# Editing a nanobody against 5-carboxymethyl-2-hydroxymuconate Delta-isomerase

Our target was 5-carboxymethyl-2-hydroxymuconate Delta-isomerase from Acinetobacter: MPHLIANYSENIKDLKVKELLLNMNKALFSTGLFATSEEIKSRGQCNYDVVIGLDSKEEAYLHIILYILSGRNDEEKDYLSRTLLKTVEQEITTTKREEISIQICIEVTEIDRKSYNKKII

Our starting nanobody, numbered sequentially along its chain, was: QVQLQESGGGLVQAGGSLRLSCAASGNTDNILAMGWYRQAPGKERELVASILRNGVTFYADSVKGRFTISRDNAKNTVYLQMNSLKPEDTAVYYCAARDLGSRGGSLFDPRGYDYWGQGTQVTVSS

Every structure here, and every gain or loss in binding, was computed rather than measured.

## 1. Positions 58, 100 and 106

We began with F to G at position 58, L to W at position 100 and S to Y at position 106, which showed a large loss of predicted affinity against the starting design. Originally, the binder's F58 lay against target E75, E76 and Y79, its L100 against target F29, and its S106 met target R72 and hydrogen-bonded to E76. No reliable pose emerged, so we couldn't apportion blame. The starting design remained the current lead.

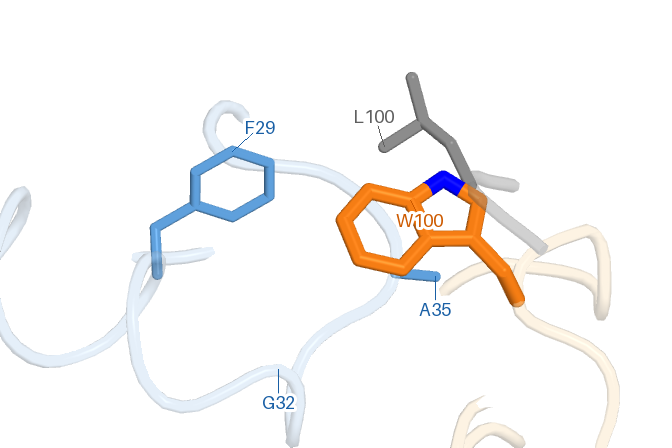
L to W at position 100, with the old side chain gray, the new one orange, and target F29, G32 and A35 blue. Dashes in these pictures mark polar contacts in a single prediction; only those that persist from model to model count as bonds in the text.

## 2. Position 52

L to A at position 52: predicted binding deteriorated sharply versus the current lead. The leucine had rested on target T31 and Y79, and with alanine the binder couldn't be placed with confidence. A lone methyl group was presumably too small to cover that surface.

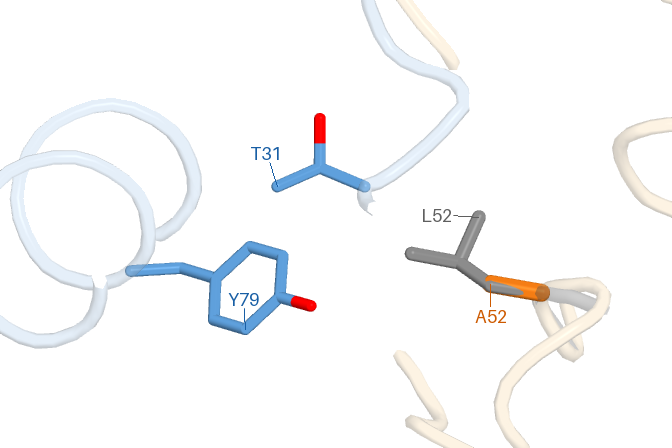
L to A at position 52, laid onto the earlier pose, with target T31 and Y79.

## 3. Position 54

So here's what happened with N to D at position 54: the variant was predicted to bind better, and became the current lead. Both side chains hydrogen-bonded to target Y79. They are similar in shape, so the gain may have come from a charged carboxylate accepting the tyrosine's hydrogen bond more strongly than an amide.

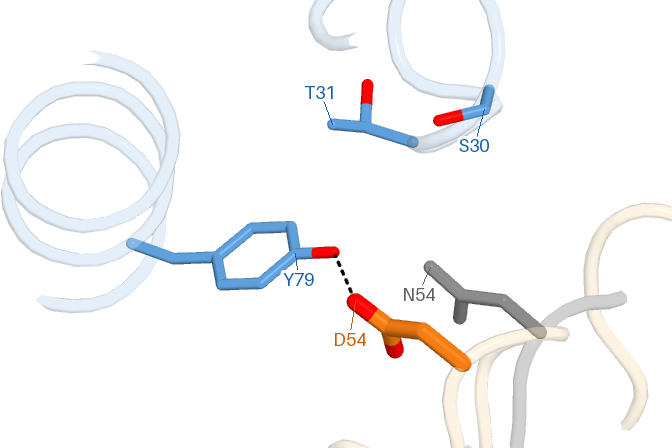
N to D at position 54, with target S30, T31 and Y79.

## 4. Position 103

The computed verdict on R to M at position 103 was a worse binder, so arginine stayed. Either residue only grazed target A35, and the contacts didn't explain the loss.

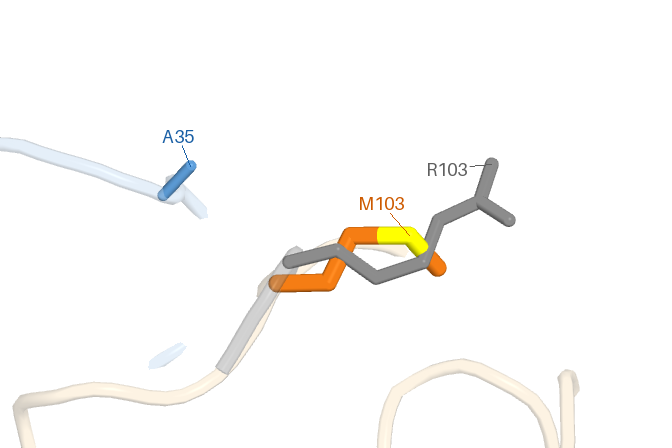
R to M at position 103, with target A35.

## 5. Position 106

Next to the current lead, the variant with S to R at position 106 was predicted to bind far worse. Serine had sat against target R72 while hydrogen-bonding to E76; arginine gave no dependable pose. You might expect arginine to suit a glutamate, but it probably needed too much room, and target R72 may have repelled it.

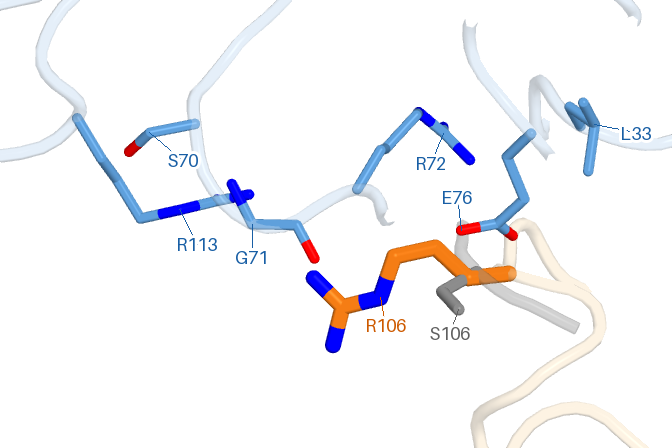
S to R at position 106, with target residues including R72, E76 and R113.

## 6. Positions 32 and 59

With L to V at position 32 and Y to F at position 59 introduced, predicted affinity rose, and both edits entered the current lead. Valine leaned on target G32 as leucine had, and phenylalanine, like tyrosine, only brushed target E75. Each edit trimmed a side chain, but the unchanged contacts didn't reveal which helped.

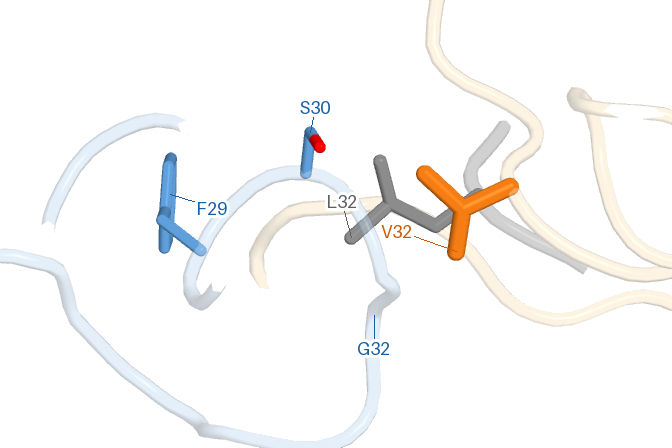
L to V at position 32, with target F29, S30 and G32.

## 7. Positions 32, 102 and 108

Compared with the current lead, the binder carrying V to L at position 32, S to T at position 102 and F to Y at position 108 lost predicted affinity. The first two kept their contacts with target G32 and, faintly, A35. Tyrosine stayed against target N73 and E76 and added a hydrogen bond to E75, while binder D54 lost the packing it had by then on target Y79. Notice that an extra hydrogen bond didn't guarantee a better design.

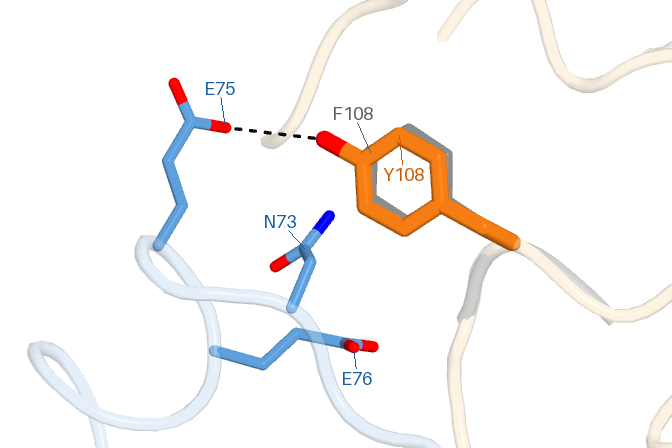
F to Y at position 108, with target N73, E75 and E76.

## 8. Positions 58 and 105

F to H at position 58, with G to Y at position 105: modelled binding weakened, and the pose changed. Position 58 left target E75, E76 and Y79 for A35. Position 105 traded a backbone-to-backbone hydrogen bond with target L33 for a glancing touch on F29. Either the more polar ring or the loss of glycine's flexibility could have unseated the binder.

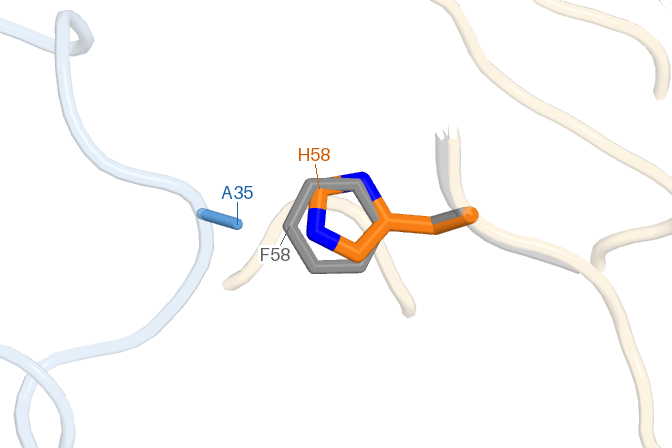
F to H at position 58, with target A35 and the old binder laid onto the new pose.

## 9. Positions 52, 58 and 101

Here's how L to R at position 52, F to L at position 58 and G to D at position 101 went: predicted binding was far worse. In a different pose, position 52 left target Y79 to lie on F29 and A35 and hydrogen-bond to the backbones of F29 and F34. Position 58 gave up target E75, E76 and Y79, and scarcely reached G32. Position 101, formerly skimming target A35, formed a salt bridge with K119 and a hydrogen bond to the I120 backbone. Those new polar contacts apparently couldn't replace the original packing.

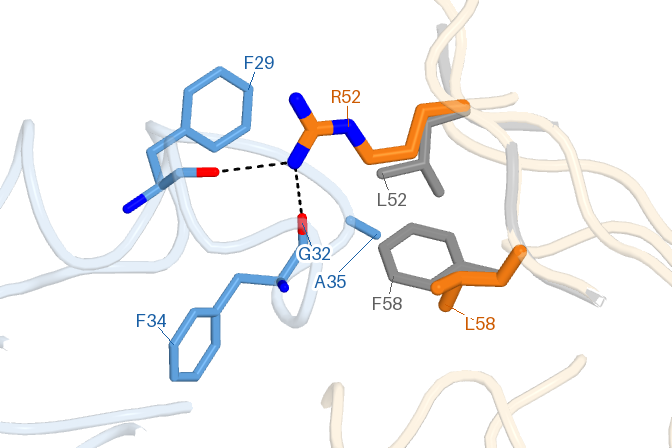
L to R at position 52 and F to L at position 58, with target F29, G32, F34 and A35 and the old binder laid onto the new pose.

## 10. Position 103

For R to I at position 103, the prediction was a weaker binder than the current lead. Isoleucine kept the same marginal contact with target A35. Since methionine had also lost ground, arginine's charge or polarity may have mattered in a way the contacts didn't show.

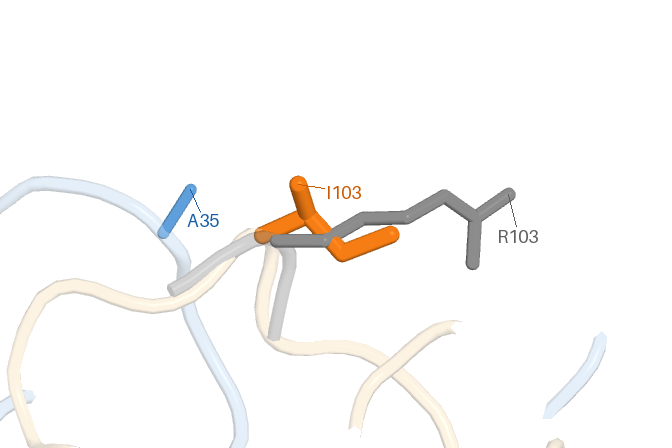
R to I at position 103, with target A35.

## 11. Positions 29, 102 and 107

Beside the current lead, the variant with D to F at position 29, S to T at position 102 and L to F at position 107 was predicted to bind better, and all three were carried forward. Position 107 kept its backbone hydrogen bond to target E76 and extended its packing from L33 to G32 and E76. Elsewhere, binder L100 gained target S30, while binder S106 lost target R72.

The broader ring was a plausible cause, since position 29 had no consistent contact and position 102 only grazed target A35, before and after. Still, no variant isolated it.

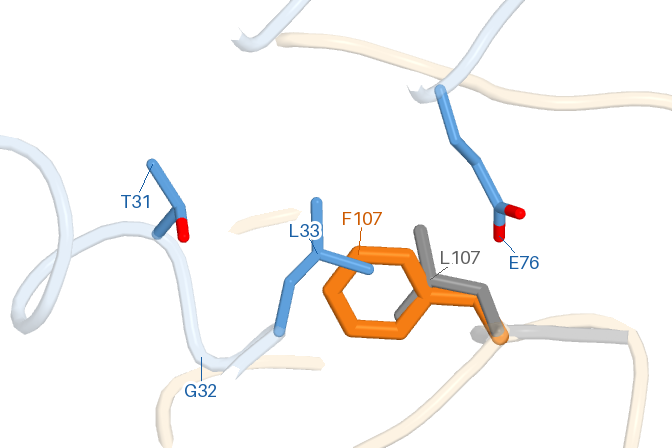
L to F at position 107, with target T31, G32, L33 and E76.

## 12. Positions 103 and 107

With R to E at position 103 and F to L at position 107, predicted affinity fell steeply. Arginine had skimmed target G32, F34 and A35, and phenylalanine had covered G32, L33 and E76; now no convincing pose appeared. Earlier leads had tolerated leucine here, so the charge reversal was the likelier suspect, though it wasn't tested alone.

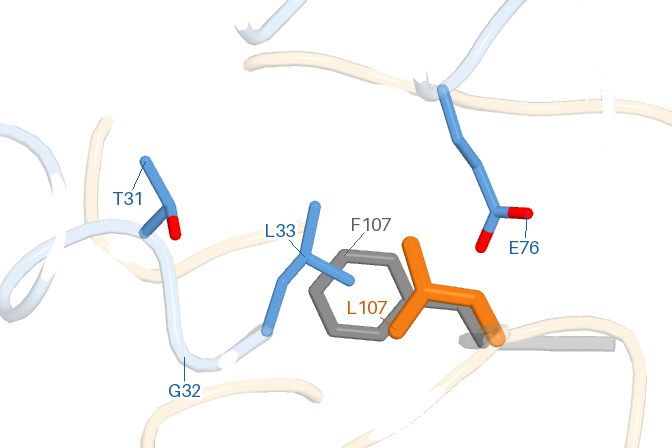
F to L at position 107, with target T31, G32, L33 and E76.

## 13. Positions 104, 106 and 107

Against the current lead, the binder carrying G to N at position 104, S to Y at position 106 and F to V at position 107 showed a large computed loss of affinity. Glycine had lightly touched target G32 through A35, serine had hydrogen-bonded to E76, and phenylalanine had spanned G32, L33 and E76. The new pose was uncertain, as in every variant with a bulky residue at 106, which suggested crowding without clearing the other edits.

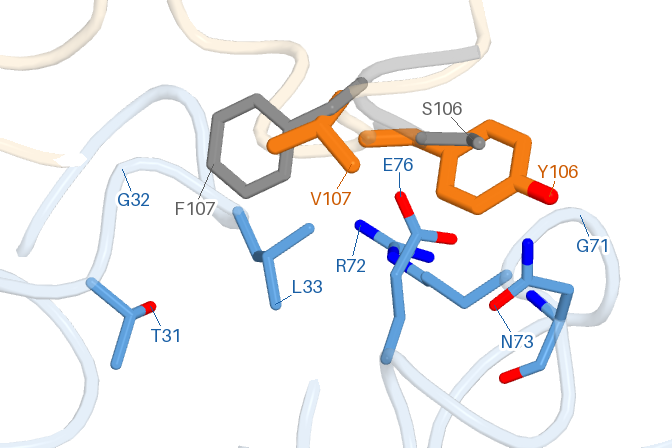
S to Y at position 106 and F to V at position 107, laid onto the earlier pose, with target residues including L33, R72 and E76.

## 14. Positions 54 and 112

D to N at position 54, with G to N at position 112: predicted binding declined. Binder N54 kept the hydrogen bond to target Y79 but no longer packed against it, and neither residue at 112 made a lasting contact. That fitted the earlier preference for aspartate, although the second edit may have contributed.

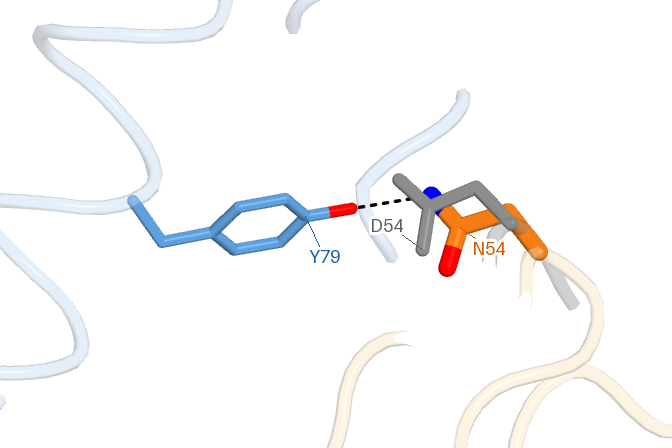
D to N at position 54, with target Y79.

## 15. Position 101

And here's the story with G to A at position 101: it was predicted to bind far worse. Glycine's faint contacts with target F29 and A35 disappeared, and binder V32, D54 and L100 lost their packing on target G32, Y79 and F29, respectively. Binder R103 gained packing on target F29 and a hydrogen bond to its backbone, but binder D61 approached the similarly charged target E75. One methyl group may have disturbed a loop shape that needed glycine.

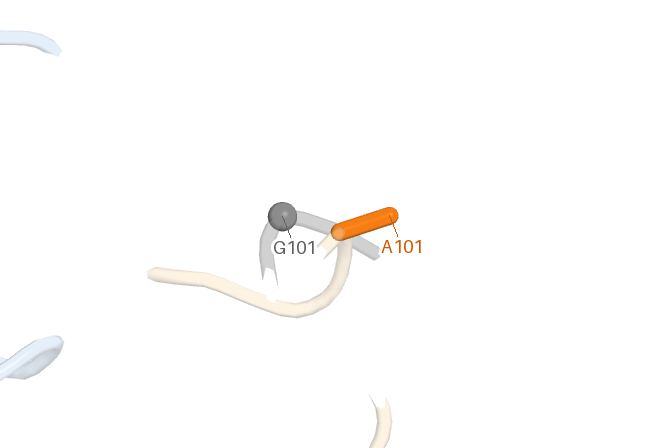
G to A at position 101, with the old binder laid onto the new pose and no target residue close enough to draw.

## 16. Positions 32 and 54

The forecast for V to Q at position 32 with D to F at position 54 was a poorer binder, so the current lead stood. Glutamine replaced packing on target G32 with a hydrogen bond to its backbone, and position 54 left target Y79 for F29, S30 and G32. As the pose shifted, binder L52 moved from target Y79 to G32 and L33, binder R53 met target F29 while binder L100 lost it, and binder R98 lost its hydrogen bond to target G32. Loosening the hold on target Y79 plausibly cost more than the new contacts returned.

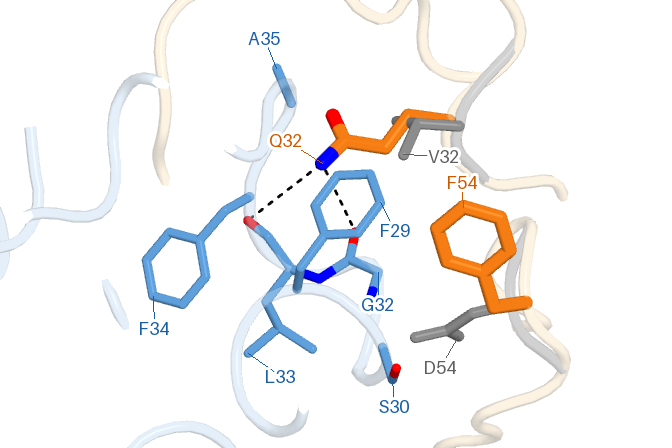
V to Q at position 32 and D to F at position 54, with target residues including F29, S30 and G32 and the old binder laid onto the new pose.

## What the predictions favored

The best design was variant 11, predicted to bind far better than the start. It carried F29, V32, D54, F59, T102 and F107: QVQLQESGGGLVQAGGSLRLSCAASGNTFNIVAMGWYRQAPGKERELVASILRDGVTFFADSVKGRFTISRDNAKNTVYLQMNSLKPEDTAVYYCAARDLGTRGGSFFDPRGYDYWGQGTQVTVSS

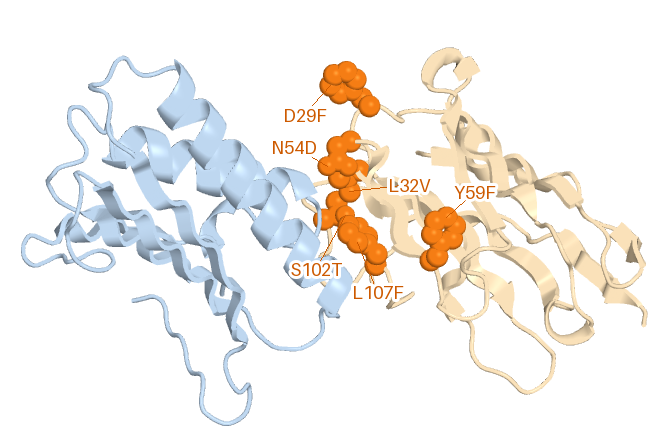
The final complex, with the target pale blue, the binder pale orange and side chains that differ from the start as orange spheres.

So what did this target want? Along its helix bearing E75, E76 and Y79, the predictions favored hydrophobic cover from binder L52, V56 and F58, with aspartate at 54 bonding to target Y79 and binder K64 pairing with target E75.

Across target F29 to L33, the favored binder packed with V32 and L100 and hydrogen-bonded to backbone through R98 and G105. Its small, polar S106 bonded to target E76, its aromatic F107 bridged that residue and target G32 and L33, and its F108 covered target N73 and E76.

The predictions argued against shrinking binder L52, enlarging S106, or replacing G101 or R103, even though those two hardly met the target. Every variant replacing binder F58 also lost, though always alongside other edits. Above all, they favored keeping the pose: whenever it moved, the new contacts failed to make up for the old.